The starting design was a 70-residue minibinder modelled against adenosylcobinamide kinase from an unclassified Spirochaetota bacterium. Its first and third helices made most of the contacts, helped by both ends of the chain.

Target: MTIFGDTTLPITLVTGGASSGKSKFALSLLKKDSKAMFVATGVEMDDEMKERIKYHKSERPENWETIEEPVDLVSLFENYDDKIDTPIIIDCLTFWVSNLMFYNGFTKEKIANEAKKLSSILSQLKTRVVVVTNELGMGIVPAGEESRVFRKVAGEVNQIFAEKSECVYFVVSGVPLKIKPSVF

Starting design: SFRRFSDMSDEELREGIRRVLAVLAAMVGDDGARAFLARAKREARGLGKRSRLRSILRLLHHYLFEIISR

On helix 1, binder Val23, Ala26 and Met27 covered a greasy patch around target Phe102, Leu136 and Phe150. Helix 3 gathered around target Phe95, and the binder's tail hydrogen-bonded to target Ser20 through Ser23. All structures and binding effects here were inferred by computation, not observed in experiments.

The first mutant combined serine 6 to glycine, methionine 27 to histidine and aspartate 30 to serine: a far worse predicted binder. Met27 had rested on target Asn134 and Leu136, Asp30 had hydrogen-bonded to the backbone of target Ala143, and Ser6 had no lasting contact. The mutant could not be placed reliably, and the blame could not be divided.

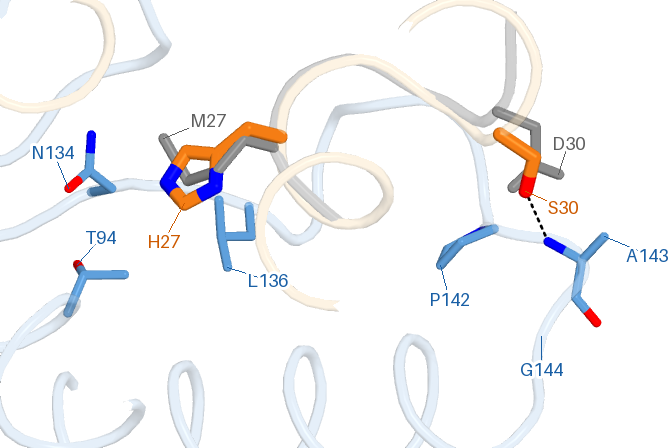
Methionine 27 to histidine and aspartate 30 to serine near target Leu136 and Ala143, with old side chains gray, new ones orange and target residues blue. Only one of the repeated predictions is pictured each time, with dashes for its possible hydrogen bonds; the description keeps to bonds found in a majority of the models.

What phenylalanine 65 to tyrosine did, basically, was leave predicted binding about as it was. The ring stayed on target Phe95 and also reached Gly42, while binder Arg4 gained a salt bridge to target Asp47. The start remained the working design.

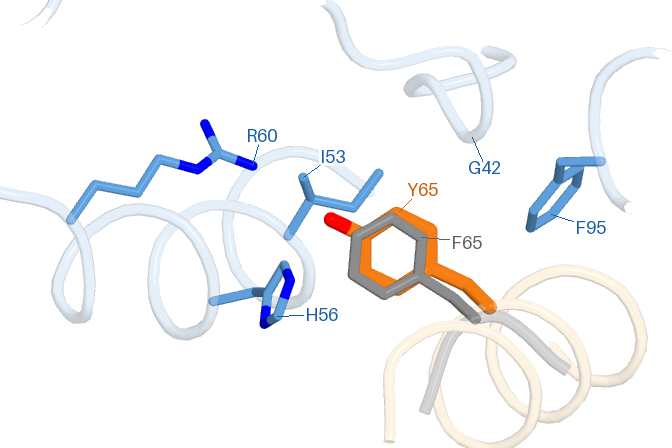
Phenylalanine 65 to tyrosine near target Gly42 and Phe95.

The model suggested that phenylalanine 5 to leucine, serine 69 to threonine and arginine 70 to asparagine together enhanced recognition of the target. Leu5 touched target Asp46 as well as Met45, and binder Leu57 joined it on Met45. The tail lost its packing on target Ser19 but kept its backbone hydrogen bonds. Snugger packing around Met45 may have helped, though no mutation was tested alone. This became the working design.

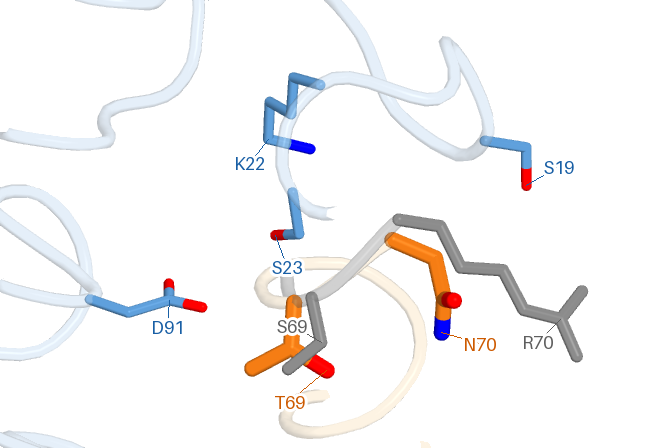
Serine 69 to threonine and arginine 70 to asparagine near target Ser19 and Ser23.

In the prediction, arginine 18 to tyrosine, aspartate 30 to tyrosine and threonine 69 to lysine rendered the binder far less sticky. No dependable complex emerged. Arg18 had formed a salt bridge with target Glu146, and Asp30 had bonded to target Ala143, so losing those charged groups was one plausible cause. Thr69 had held target Ser23 through its backbone.

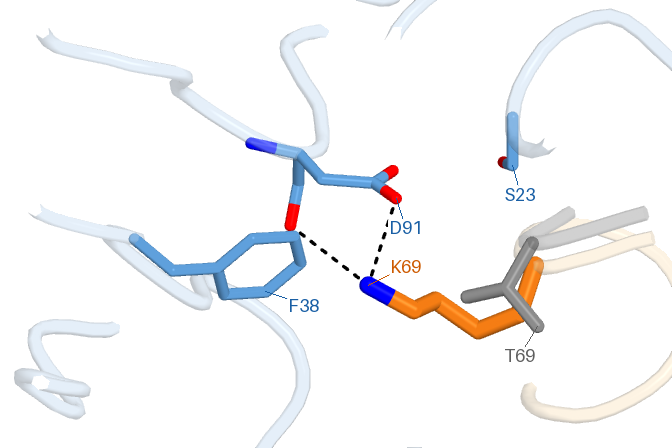
Threonine 69 to lysine near target Ser23, Phe38 and Asp91.

Next came alanine 26 to methionine: a worse binder, as modelled. Alanine had touched only target Phe150, whereas methionine also reached Leu136, Pro142 and Arg151. Elsewhere, binder Phe2 left target Val43, and binder Ile68 lost its backbone bond to target Asn134. The longer side chain may have nudged the whole binder out of its seat.

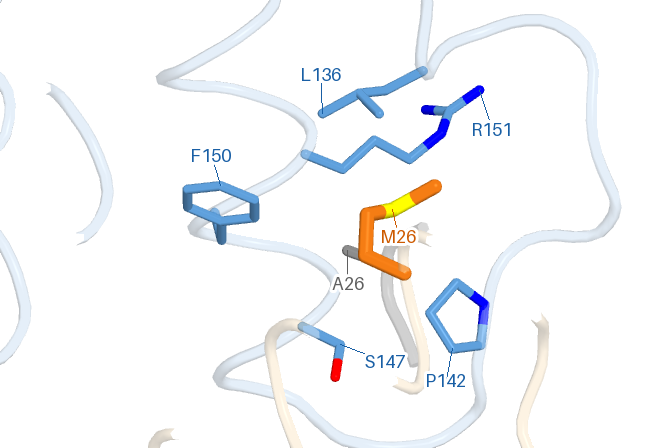
Alanine 26 to methionine among target Leu136, Pro142, Phe150 and Arg151.

What alanine 22 to phenylalanine, alanine 26 to isoleucine and asparagine 70 to glutamine did was sharply reduce predicted binding. The alanines had sat against target Ser147 and Phe150, and Asn70 had used its backbone to hold target Ser20 and Gly21. Crowding along helix 1 was a reasonable guess, but there was no trustworthy structure to check.

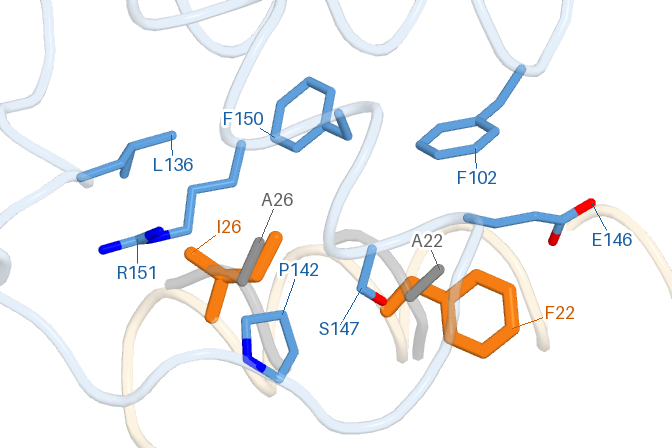
Alanine 22 to phenylalanine and alanine 26 to isoleucine near target Phe102, Ser147 and Phe150.

The model indicated that phenylalanine 2 to tyrosine, alanine 26 to methionine and isoleucine 68 to methionine hindered recognition. Tyr2 hydrogen-bonded to target Asn99 and reached Met45, but gave up Pro70 and Tyr103. Met68 kept isoleucine's contacts and added target Cys92. Met26 sat as it had when it hurt on its own, making it the natural suspect without clearing the others.

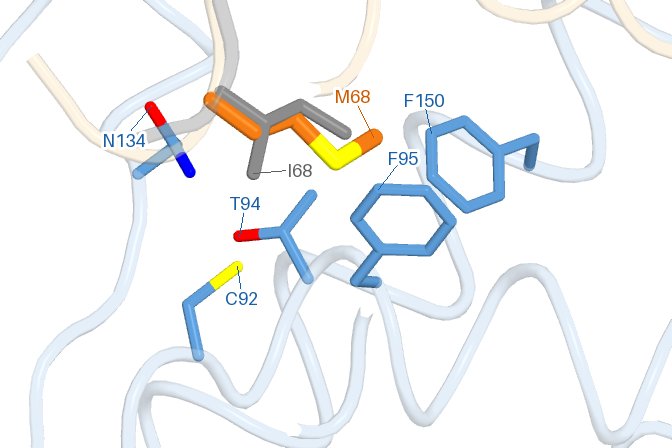
Isoleucine 68 to methionine near target Cys92, Thr94 and Phe95.

Leucine 5 to tryptophan, histidine 62 to leucine and isoleucine 68 to tyrosine made the binder less sticky in the calculation. Trp5 traded target Asp46 for Met49, and Leu62 touched target Arg52 without histidine's hydrogen bond. Tyr68 lost the backbone bonds to target Lys22 and Asn134, and neighboring binder Thr69 let go of target Ser23. The bulky ring may have displaced the tail, although its effect was not isolated.

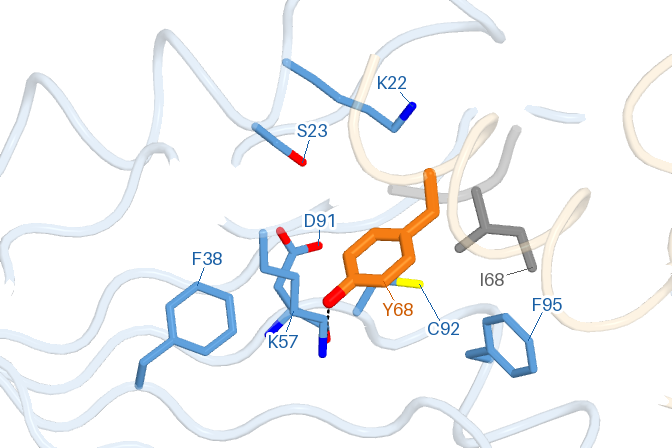
Isoleucine 68 to tyrosine near target Lys22, Ser23, Cys92 and Phe95.

Arginine 19 to serine, leucine 57 to histidine and phenylalanine 65 to tyrosine: no real change in predicted binding. Binder Ser19 still touched target Phe102 but lacked arginine's hydrogen bond to its backbone, hinting that this bond was dispensable. His57 stayed on target Met45, and Tyr65 kept target Gly42 and Phe95 while exchanging Met49 and Ile53 for His56. None of the three was kept.

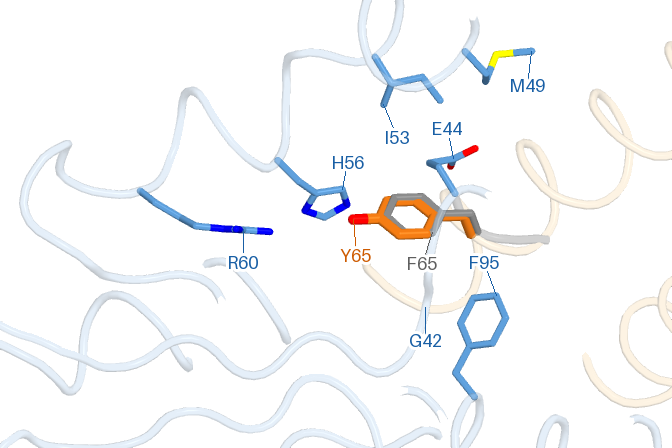
Phenylalanine 65 to tyrosine near target Met49, Ile53, His56 and Phe95.

What leucine 5 to valine, arginine 18 to tyrosine and methionine 27 to phenylalanine did, basically, was reduce predicted binding. The shorter Val5 no longer reached target Asp46, and Tyr18 leaned on target Glu146 without the charge needed for a salt bridge. Phe27 added target Thr94 to methionine's contacts, while binder Asn70 lost its bond to target Gly21. The missing salt bridge may have mattered, since the earlier mutant carrying Tyr18 had also fared badly, but both had other mutations.

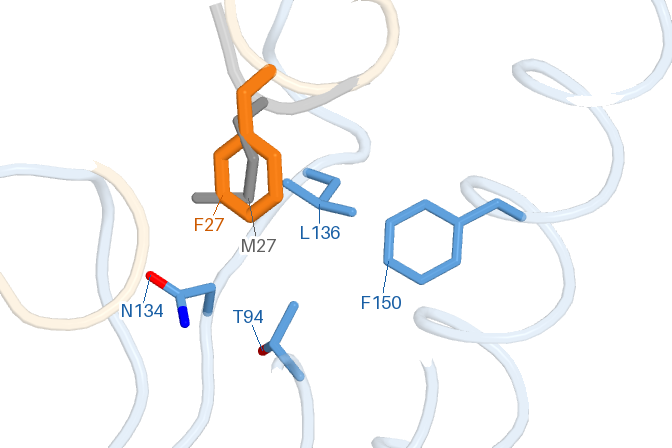
Methionine 27 to phenylalanine near target Thr94, Asn134, Leu136 and Phe150.

According to the model, alanine 22 to isoleucine enhanced recognition of the target. The backbone hydrogen bond to target Ser147 survived, and the branched side chain now lay against target Phe102, Glu146 and Ser147, probably filling space that alanine had left empty. Binder Arg19 also reached target Tyr103, and binder Glu66 swapped its bond to target His56 for a salt bridge with Arg52. Ile22 went into the working design.

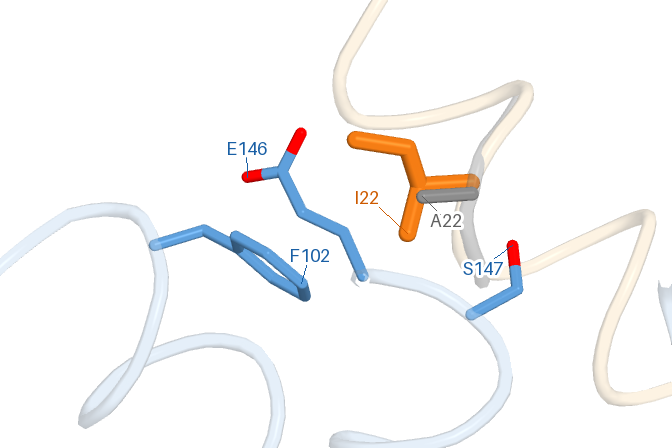
Alanine 22 to isoleucine near target Phe102, Glu146 and Ser147.

On this background, phenylalanine 65 to tyrosine rendered the modelled binder hardly more or less sticky. The ring held on to target His56 and Phe95, leaving Met49 and Arg52 for Gly42 and Glu44. Either aromatic side chain covered Phe95, which may be why the changes around its edge counted for little. The working design kept phenylalanine.

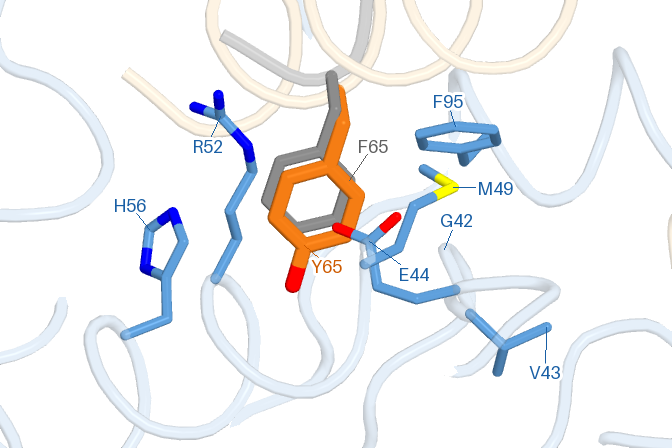
Phenylalanine 65 to tyrosine near target Gly42, Glu44, His56 and Phe95.

Then came arginine 4 to alanine: essentially no change in computed binding. In the working design this arginine, in the binder's opening loop, only grazed target Met45, and alanine did the same. With so little contact there was apparently little to lose. Arg4 stayed.

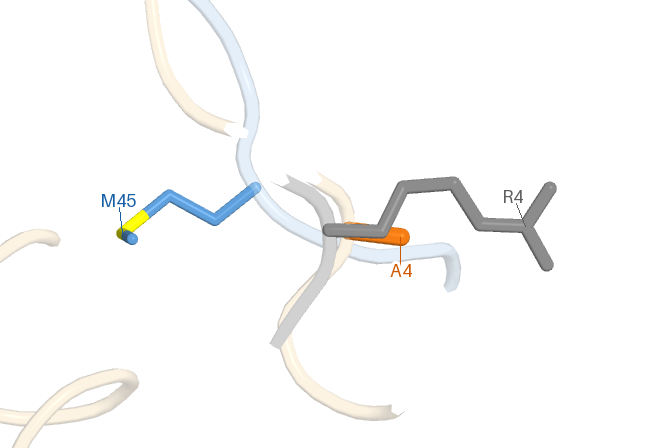
Arginine 4 to alanine near target Met45.

What asparagine 70 to serine did was leave expected binding much where it had been. At the tip of the tail, serine kept the backbone bond to target Gly21, lost the one to Ser20 and made a new hydrogen bond to the backbone of target Ser19. The exchange seemed to be roughly even, and asparagine was retained.

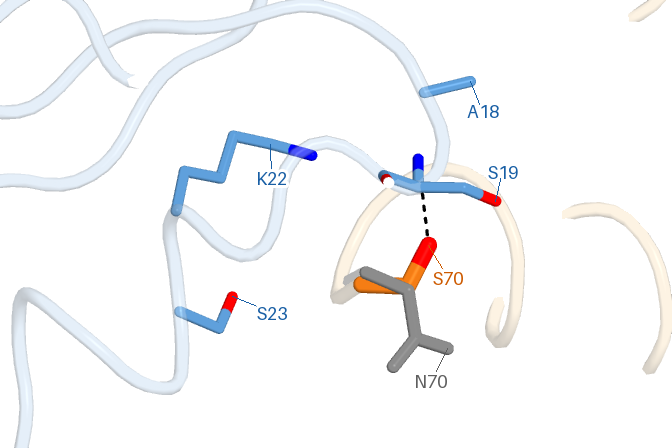
Asparagine 70 to serine near target Ala18, Ser19, Lys22 and Ser23.

The model suggested that arginine 3 to lysine, arginine 19 to alanine and histidine 62 to leucine improved recognition. Lys3 only brushed target Met45, where arginine had made no lasting contact. Ala19 stayed against target Phe102 but gave up the hydrogen bond and the contact with target Tyr103. Leu62, on helix 3, spread across target Met49, Arg52 and Ile53, where histidine had touched only Arg52. Binder Arg4 also gained a salt bridge to target Asp47, and binder Leu64 settled on target Phe95.

A better nonpolar fit at position 62 was a plausible reason, but the mutations were not separated. Leu62 had also appeared in a losing mutant, where it reached only target Arg52, so any benefit probably depended on its surroundings. All three mutations entered the working design.

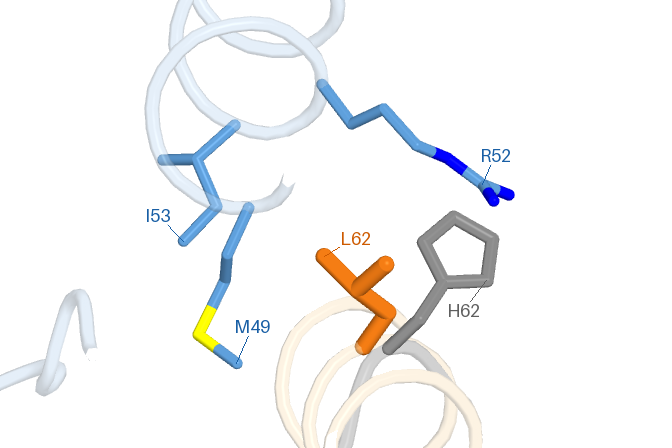
Histidine 62 to leucine near target Met49, Arg52 and Ile53.

Histidine 61 to tyrosine left the binder about as sticky as before in the prediction. Both rings hydrogen-bonded to the backbone of target Val43 and nestled among Val43, Met45, Met49 and Phe95. Tyrosine appeared to do the same job without adding anything, and histidine stayed.

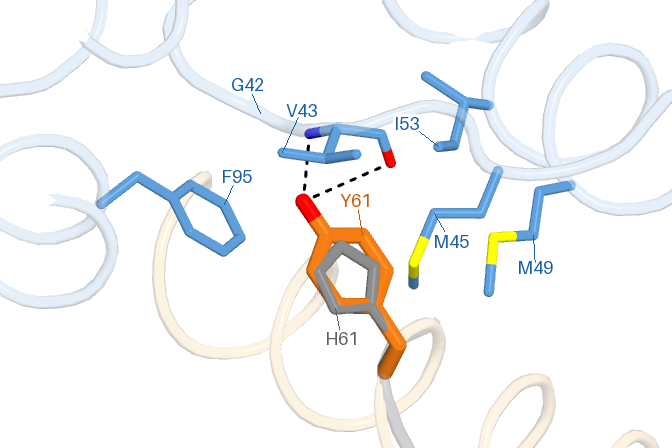
Histidine 61 to tyrosine among target Val43, Met45, Met49 and Phe95.

Lysine 41 to glutamate, histidine 61 to tyrosine and glutamate 66 to aspartate: no appreciable change in predicted binding. Position 41, on helix 2, had no persistent contact with either charge, and Tyr61 again reproduced histidine's contacts. The shorter Asp66 lost the hydrogen bond to target His56, which suggested that this bond contributed little. The working design was left alone.

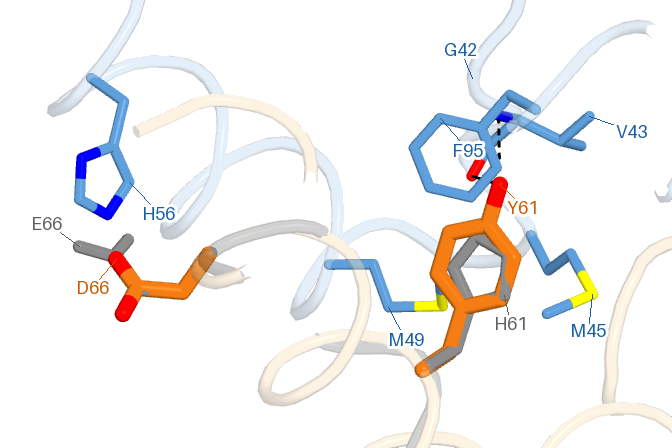
Histidine 61 to tyrosine and glutamate 66 to aspartate near target Val43, His56 and Phe95.

The best design overall therefore carried Lys3, Leu5, Ala19, Ile22, Leu62, Thr69 and Asn70. It was predicted to bind far better than the start, and its interface was modelled with confidence.

Final design: SFKRLSDMSDEELREGIRAVLIVLAAMVGDDGARAFLARAKREARGLGKRSRLRSILRLLHLYLFEIITN

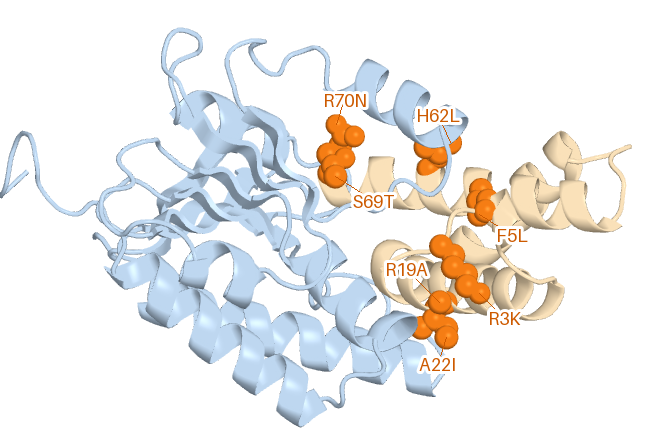
The whole final complex, with the target pale blue, the binder pale orange and the side chains that differ from the start as orange spheres.

For this target, the predictions favored nonpolar side chains of the right size. On helix 1, that meant Ile22, Val23, a small Ala26 and Met27 over target Phe102, Leu136 and Phe150. Ile22 was the only mutation shown to help by itself. On helix 3, binder His61, Leu64, Phe65 and Ile68 surrounded target Phe95, with tyrosine tolerated at 61 and 65, while Leu62 covered target Met49 and Ile53. In the opening loop, binder Phe2 and Leu5 lay against target Val43 and Met45.

Around that core, the favored designs kept binder Arg18 opposite target Glu146, Arg58 opposite target Asp46 and Glu48, and Asp30 on the backbone of target Ala143. The tail held target Ser20 through Ser23 mainly by its own backbone, and serine served about as well as asparagine at its tip. Binder position 19 did not appear to need a long side chain.

The clearest thing to avoid was bulk at position 26, where methionine made more contacts yet lowered predicted binding. Tyrosine at 18 or 68, phenylalanine at 22, tryptophan or valine at 5, and replacements for Met27 or Asp30 also looked risky, though each was seen only alongside other mutations.